The target was a thioredoxin family protein from Oligoflexus.

Target sequence: MNEIQGSEAFQSKIIATGGSFLLDFWGPSCAPCIDLNRALEALENDYHGKLTFVKINADEEIDIATQYGIRGLPTLILIHKGKIVDRWIGVMAMATLKAKLDKALGALM

Starting nanobody, numbered sequentially along the chain like the target: EVQLVESGGGLVQTGDSLRLSCAASGSVGSGDEVAWFRQAPGKQRELVARVTKDGSKDYADFAKVRFTISRDTAKQTVYLQMSSLRPEDTAVYYCAVTVGNASYWGQGTQVTVSS

This is the structural model for those sequences.
């Protein structure tokens, strides 16, 4: 799973591309984040070509986290064509995560 | 969802003491981890102190001697007692809790320490 570091990379790789991205806001001191990151890495290949998974360290990327109003970790934000489509806070079971992603992607069609 | 409101910040002089408070609106038990973080201008957010699930307290090196974290579970409140404040302690201070499957923090309270 790719990590974004810096506002310039975020703008050029995520916002300007026109694609669909799942932003995973996490932190090294966030124990629930470790479990979610493991689930996301297990699911990532199932969404190849449909949804790009990207992690953002909320303790390092203060400006990006502030832009998206991040006040809880982990937080997932679904971006499509540079706009927020959905968001979820907290670790969840892999089956629940997959169901949420599939529902959100279906709504984009 | 837990909502947190930090208070007690302000402008103080080098050497002063301050007590920060954090009110939690959700259920935060004695087994839930609580913490204080800070973010200085141009710097990343860093841990100041925490109370782990077993009640042990961890402090960043800069805080070990000068700061004390505590909590009153009955009042749903977390405290940070800061003493011997220095200009480098200037930051927005955030209260954080980990409850269930997520960690949350509030909007923060500004602490400014003048020389």
């Amino acid at each position: 799973m790719n990590e974004i570091q810096g506002s310039e990379a975020f703008q050029s790789k995520i916002i300007a591309t026109g694609g669909s991205f799942l932003l995973d806001f996490w932190g090294p001191s966030c124990a629930p984040c470790i479990d979610l990151n493991r689930a996301l890495e297990a699911l990532e290949n199932d969404y190849h070509g449909k949804l790009t998974f990207v992690k953002i360290n909320a303790d390092e990327e203060i400006d990006i986290a502030t832009q998206y109003g991040i006040r809880g970790l982990p937080t997932l934000i679904l971006i499509h064509k540079g706009k927020i489509v959905d968001r979820w806070i907290g670790v969840m079971a892999m089956a629940t995560l997959k169901a949420k992603l599939d529902k959100a992607l279906g709504a984009l069609m | 969802e837990v909502q947190l409101v930090e208070s007690g910040g302000g402008l103080v002089q080098t050497g002063d003491s301050l007590r920060l408070s954090c009110a939690a609106s959700g259920s935060v038990g004695s087994g839930d981890e609580v913490a204080w973080f800070r973010q200085a201008p141009g710097k990343q957010r860093e841990l100041v102190a925490r109370v782990t699930k077993d009640g042990s307290k961890d402090y960043a090196d800069f805080a070990k001697v000068r700061f004390t974290i505590s909590r009153d579970t009955a009042k749903q409140t977390v405290y940070l007692q800061m003493s011997s404040l220095r200009p480098e302690d200037t930051a927005v201070y955030y209260c954080a809790v980990t409850v269930g499957n997520a960690s949350y923090w509030g909007q923060g309270t500004q602490v400014t320490v003048s020389s």

All structures and binding changes described here came from computation, and none was observed experimentally.

## Mutant 1: S103N/Y104H

In the binder's CDR3, S103 made a backbone hydrogen bond with target L73, and Y104 rested against target I89. The S103N/Y104H binder was predicted to bind far less avidly than the reference (the best design so far, here the starting one). No reliable binding pose emerged, so neither mutation could be blamed individually.

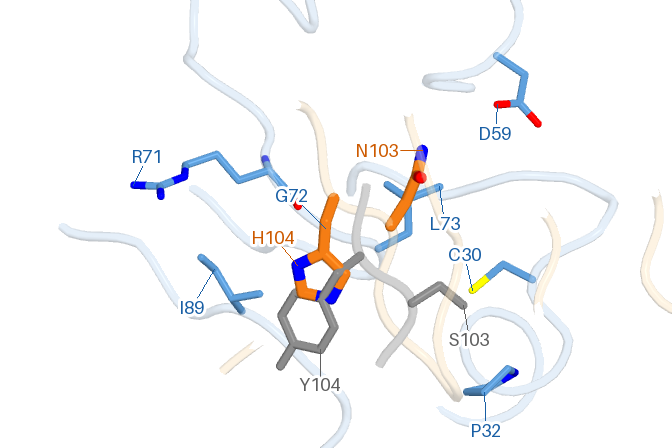
S103N/Y104H near target G72, L73 and I89, with old side chains in gray, new ones in orange and target residues in blue. Throughout, dashed lines are the polar contacts of just the one model drawn; the text follows the consensus of the predictions, so the two can differ.

## Mutant 2: S103V/Y104E

The same pair, facing target L73 and I89, became valine and glutamate. The computed verdict was greatly reduced binding, again without a trustworthy pose. A charge beside the hydrophobic I89 may have been costly, although the branched valine could also have been responsible.

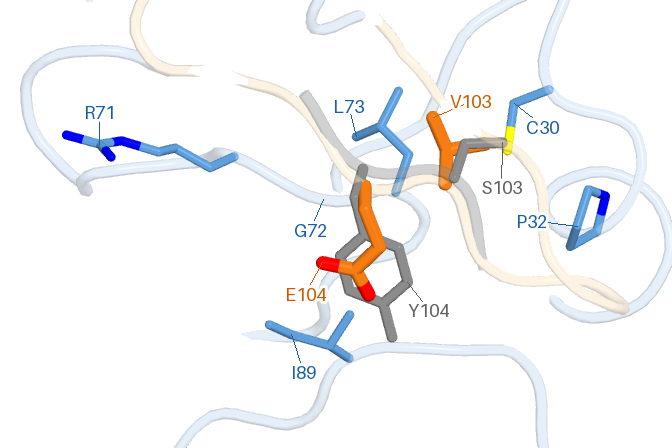
S103V/Y104E laid onto the reference pose, near target G72, L73 and I89.

## Mutant 3: Y104M

Here only Y104, the binder's contact with target I89, changed. The prediction was an improvement on the reference, and Y104M was carried forward. M104 lay against target G72 instead. Glycine leaves its backbone exposed, and a flexible methionine may have settled there more easily than a rigid ring.

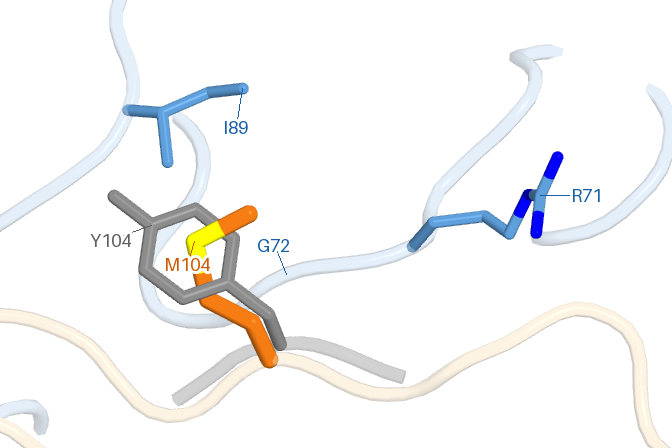
Y104M with target R71, G72 and I89.

## Mutant 4: G100I

G100, in CDR3, only grazed target P32. G100I was modelled as an affinity-reducing change. Isoleucine made no better contact with P32, while the neighboring binder residue N101 lost its packing with target G90 and its side-chain hydrogen bond to the V91 backbone. The branched residue probably shifted the loop without adding anything in return.

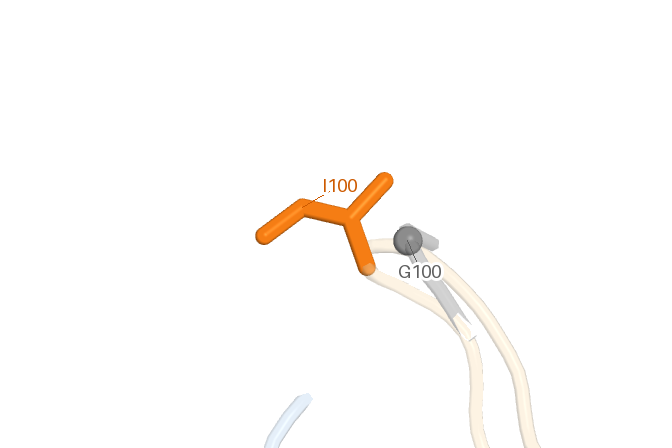
G100I, with no target residue close enough to draw.

## Mutant 5: G100R/N101E/S103R

Binder G100 skimmed target P32, and S103 bonded to the L73 backbone. N101 touched target G90 and V91, bonding to the V91 backbone through both its main chain and its side chain. Against the reference, G100R/N101E/S103R lost on predicted affinity.

R100 only brushed P32 and V91, while R103 kept the L73 bond and added one to the target's S29 backbone. E101 retained G90 and the main-chain bond but lost the V91 packing and side-chain bond, plausibly because glutamate lacks asparagine's donor group. Those losses may have outweighed the gain.

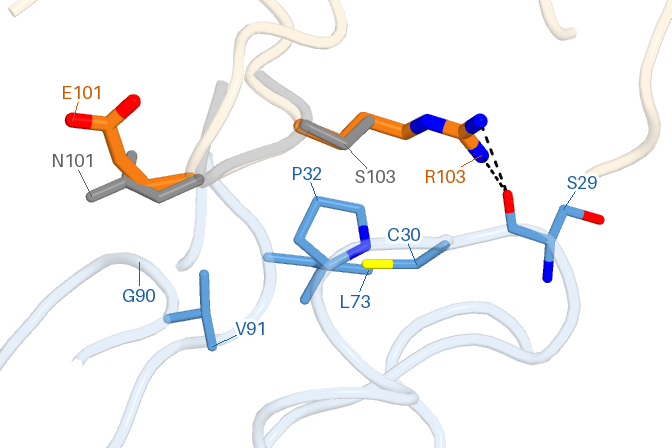
N101E/S103R with target S29, L73, G90 and V91.

## Mutant 6: G100A/S103D

This mutant replaced binder G100, at the edge of target P32, and S103, the backbone partner of target L73. It was expected to bind much less avidly than the reference, and no dependable complex was found. Aspartate might have been poorly solvated beside L73, but its effect was not separated from the alanine's.

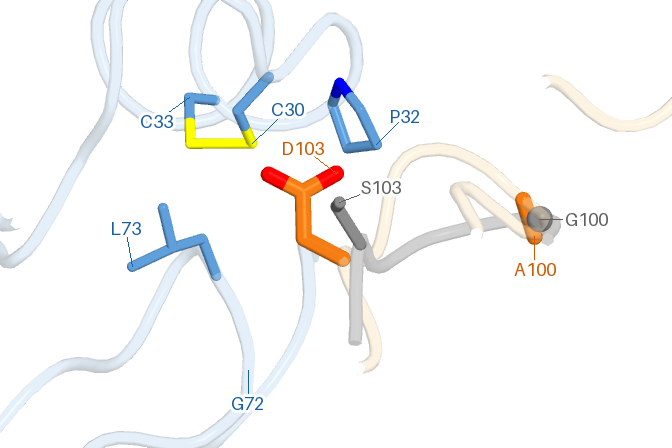
G100A/S103D laid onto the reference pose, near target C30, P32 and L73.

## Mutant 7: T98K/N101F/S103N

These CDR3 mutations covered T98, which sat against target P32, N101, against G90 and V91, and S103, bonded to L73. The predicted verdict was sharply reduced binding. With three contacts altered and no credible pose, the cause stayed open, though S103N had now appeared in two such mutants.

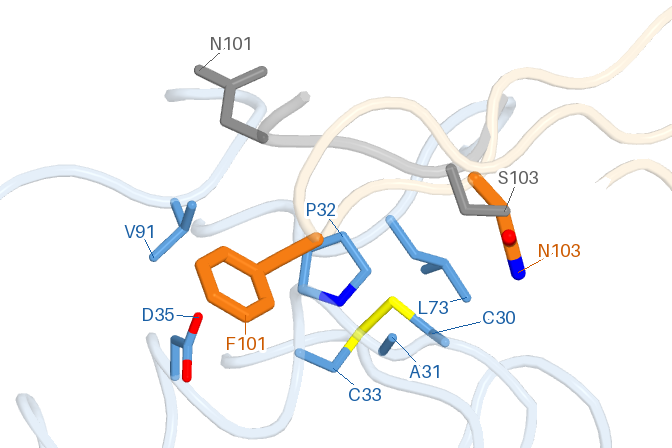
N101F/S103N laid onto the reference pose, near target P32, L73 and V91.

## Mutant 8: N101V/A102V/S103D

Binder A102 lightly touched target P32, L73, P74 and G90, between N101 and S103 with their bonds to V91 and L73. Changing all three gave a large computed regression from the reference, with no convincing pose. Adjacent branched valines might have distorted this stretch, and S103D remained a suspect too.

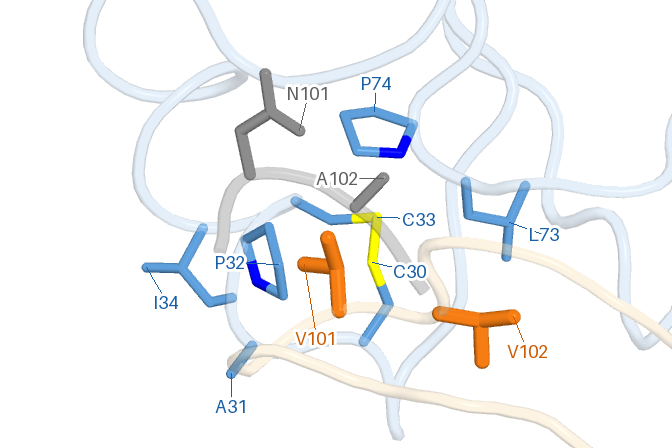
N101V/A102V laid onto the reference pose, near target P32, L73 and P74.

## Mutant 9: G100K

Binder G100, in marginal contact with target P32, became lysine. G100K was predicted to be roughly affinity-neutral and was not kept. Lysine hardly reached P32, and binder N101 lost the same G90 contact and V91 side-chain bond as with G100I. Those losses alone therefore could not explain the isoleucine's penalty.

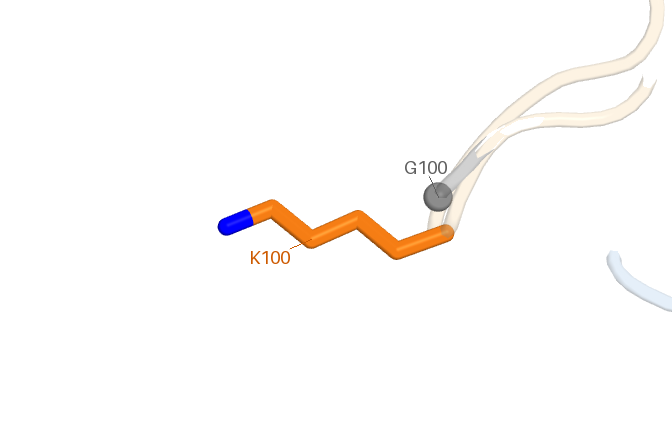
G100K, with no target residue near enough to show.

## Mutant 10: K57L/N101P

K57, in CDR2, had no lasting target contact, whereas N101 engaged target G90 and V91. K57L/N101P about tied with the reference on predicted affinity and was not adopted. L57 made no steady contact either. P101 kept both packing contacts and the main-chain bond to V91, presumably through its carbonyl, suggesting that asparagine's side-chain bond was dispensable.

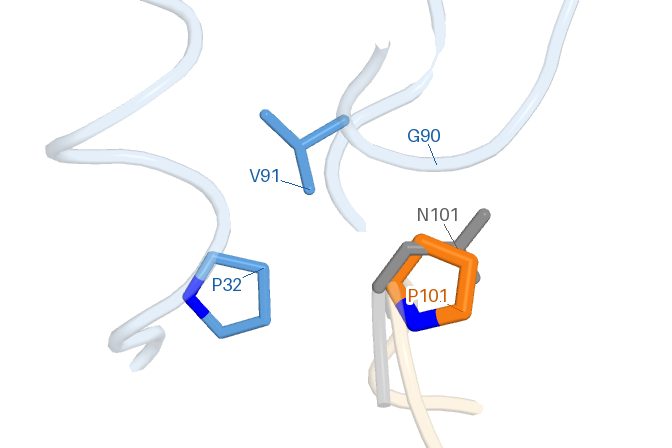
N101P with target P32, G90 and V91.

## Mutant 11: E33A

E33, in the binder's CDR1, just brushed target S29. The E33A binder was expected to bind about as avidly as the reference, which stayed in place. Alanine gave up that faint contact, so the glutamate had probably contributed little.

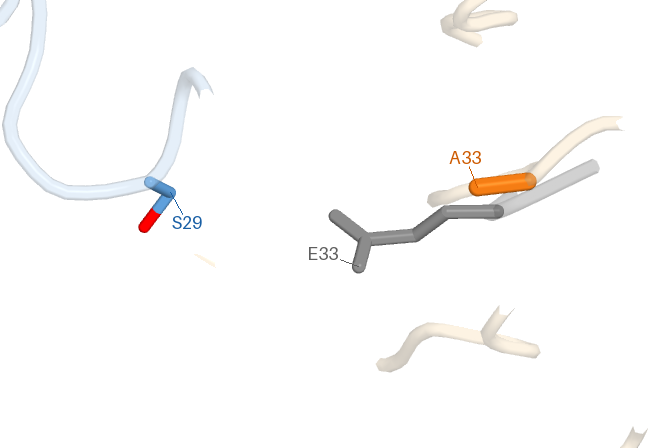
E33A with target S29.

## Mutant 12: A102R/M104F

Binder A102 sat loosely among target P32, L73, P74 and G90, and M104 covered G72. The modelled verdict on A102R/M104F was far weaker binding, and the binder could not be placed reliably. Arginine would have brought charge into a largely nonpolar patch, while phenylalanine restored a ring at 104. Either could have mattered.

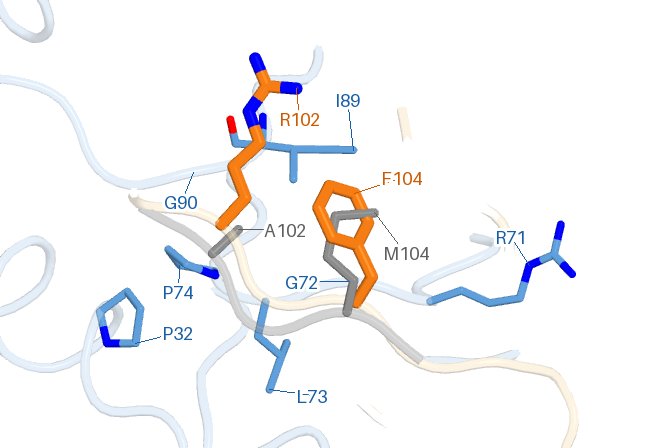
A102R/M104F with target G72, L73, P74 and I89.

## Mutant 13: S56R/S103M

S56, in CDR2, had no steady target contact, and S103 offered only its backbone bond to target L73. S56R/S103M was a large predicted improvement and became the reference.

M103 preserved that bond and added packing against target C30 and L73. An unbranched hydrophobic chain suits such nonpolar neighbors, and it may have filled space that serine left empty. R56 still made no steady contact, so methionine was the likelier contributor, though it was never tested alone.

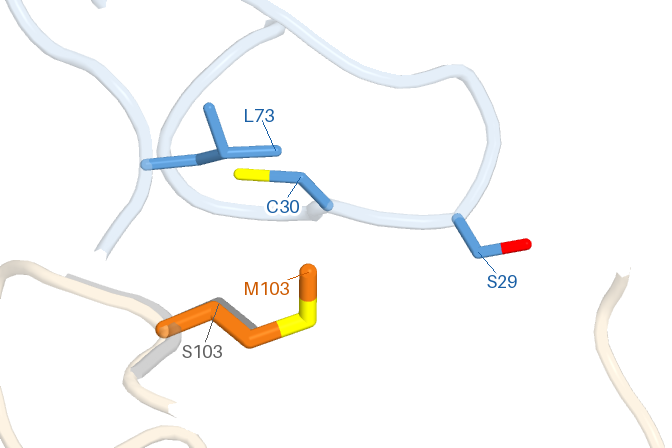
S103M with target S29, C30 and L73.

## Mutant 14: N101Y/A102L

Binder N101 contacted target G90 and V91, while A102 now grazed P32, L73, I89 and G90. N101Y/A102L was computed to be affinity-reducing. L102 made firmer contact with target G72, L73 and I89, but binder M104 lost G72. Y101 kept the V91 packing and main-chain bond while losing G90 and the side-chain bond. Leucine and methionine may have competed for space, or the tyrosine may have fitted poorly.

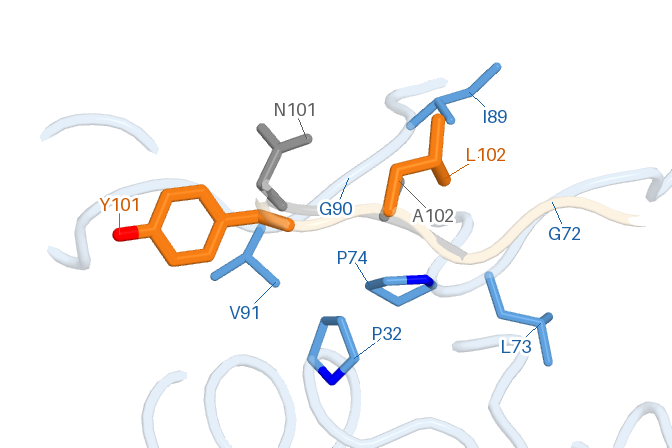
N101Y/A102L with target G72, L73, I89, G90 and V91.

## Mutant 15: R50T

R50, in CDR2, made no persistent contact with the target. Against the reference, R50T lost heavily on predicted affinity and yielded no reliable pose. Direct contacts did not explain this. The arginine may have supported the binder's own loop structure.

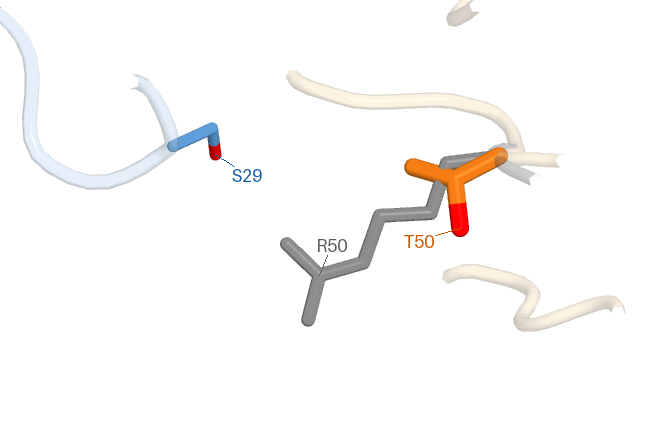
R50T laid onto the reference pose, near target S29.

## Mutant 16: N101I/M103F/M104Y

Binder N101 lay against target G90 and V91, M103 against C30 and L73, and M104 against G72. The N101I/M103F/M104Y binder was predicted to bind far less avidly than the reference, with no well-defined pose. Two rigid rings may have crowded surfaces that methionines could adapt to, although the isoleucine's role was unresolved.

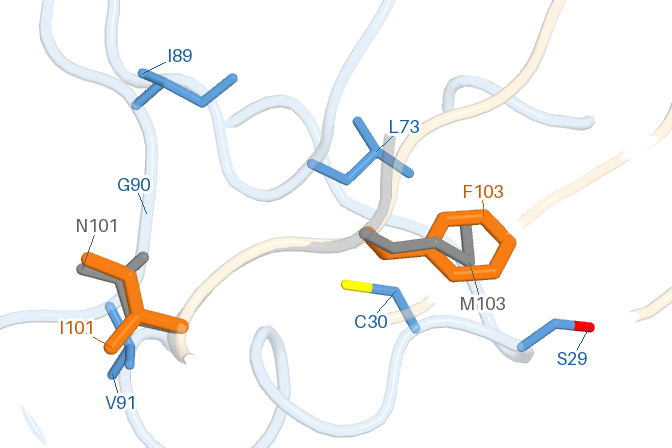
N101I/M103F with target C30, L73, G90 and V91.

## Mutant 17: A102P/M104I

This pair replaced binder A102, lightly touching target L73 and its surroundings, and M104, over G72. The computed verdict was greatly reduced binding, without a dependable pose. Proline and isoleucine both restrict the backbone, which may have disturbed the L73 hydrogen bond made by the residue between them.

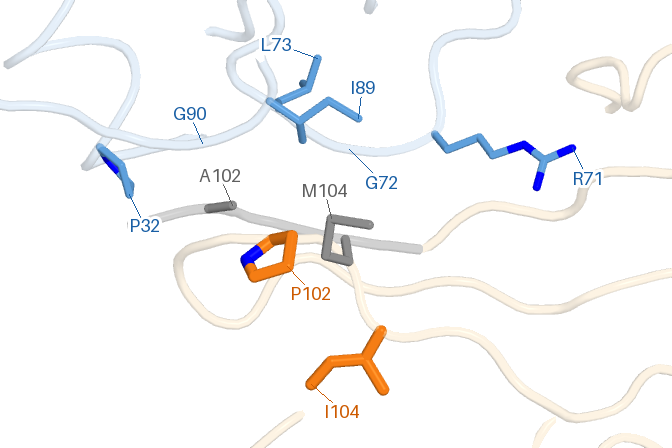
A102P/M104I with target G72, L73 and I89.

## Mutant 18: V99T/A102L/M104N

In CDR3, V99 had no steady target contact, A102 skimmed target P32, L73, I89 and G90, and M104 rested on G72. V99T/A102L/M104N was predicted to improve on the reference and replaced it.

L102 nestled against target G72, L73 and I89, while T99 just reached P32 and N104 brushed R71 and G72. Binder Q107 gained contact with target R71, and N101 lost its G90 contact and V91 side-chain bond. Compared with mutant 14, the smaller residue at 104 may have made room for leucine, but positions 99 and 101 also differed, so no single mutation earned the credit.

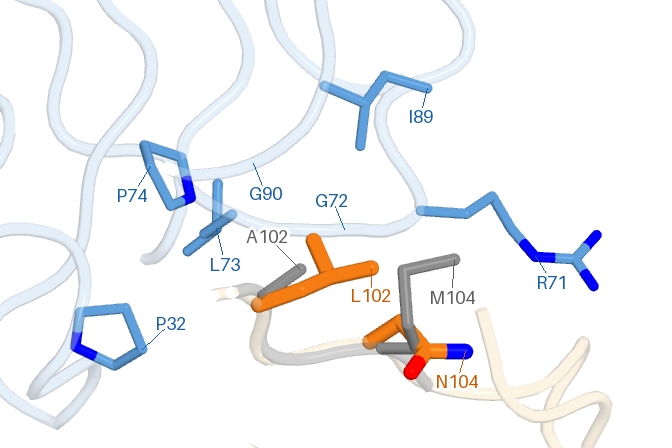
A102L/M104N with target R71, G72, L73 and I89.

## Mutant 19: N101E/L102A/M103A

Binder N101 held target V91, L102 touched G72, L73 and I89, and M103 touched C30 and L73. N101E/L102A/M103A was modelled as a strongly affinity-reducing change, with no credible pose. The alanines removed much of the hydrophobic surface around L73, a plausible cause, though the glutamate may have contributed.

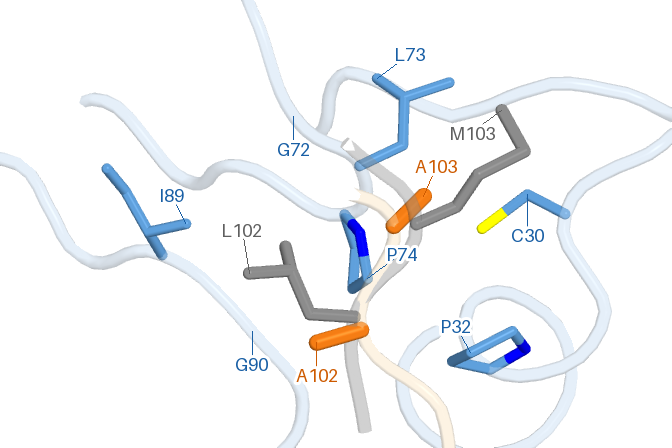
L102A/M103A laid onto the reference pose, near target C30, G72, L73 and I89.

## The resulting design

The best design overall was mutant 18, carrying S56R/V99T/A102L/S103M/Y104N relative to the start. Its predicted binding was far better than the starting nanobody's, and its interface was modelled with confidence.

Final sequence: EVQLVESGGGLVQTGDSLRLSCAASGSVGSGDEVAWFRQAPGKQRELVARVTKDGRKDYADFAKVRFTISRDTAKQTVYLQMSSLRPEDTAVYYCAVTTGNLMNWGQGTQVTVSS

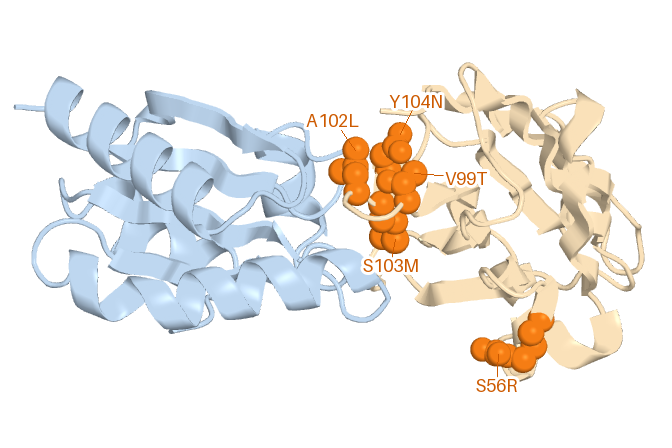
The final complex, with the target in pale blue, the binder in pale orange and the changed side chains as orange spheres.

## What this target wants from a binder

The predictions favored a CDR3 that combined backbone pairing with hydrophobic packing. Binder positions 101, 103 and 105 made main-chain hydrogen bonds to target V91, L73 and R71, respectively. Methionine suited 103, against target C30 and L73. Leucine at 102 covered target G72, L73 and I89, and was favored in the design that also had T99 and the small, polar N104. With alanine at 102, methionine beat tyrosine at 104. Position 101 accepted asparagine or proline, apparently needing its main-chain bond more than its side-chain one.

The rest of the interface came from binder T98 against target P32 and from framework residues that were never varied. Binder W105 spread its large ring along target I70 through L73, F37 met S29, Q39 met I62, Q44 met E60 and Q107 met R71. Binder R45 paired with target D59 through both a backbone bond and a salt bridge.

The predictions argued against replacing binder R50 with threonine, putting isoleucine at 100, or trimming both 102 and 103 to alanine. Mutants with charged residues anywhere from 101 to 104, or with aromatic residues introduced there, also fared poorly, though each carried several mutations, so that warning applied to the combinations.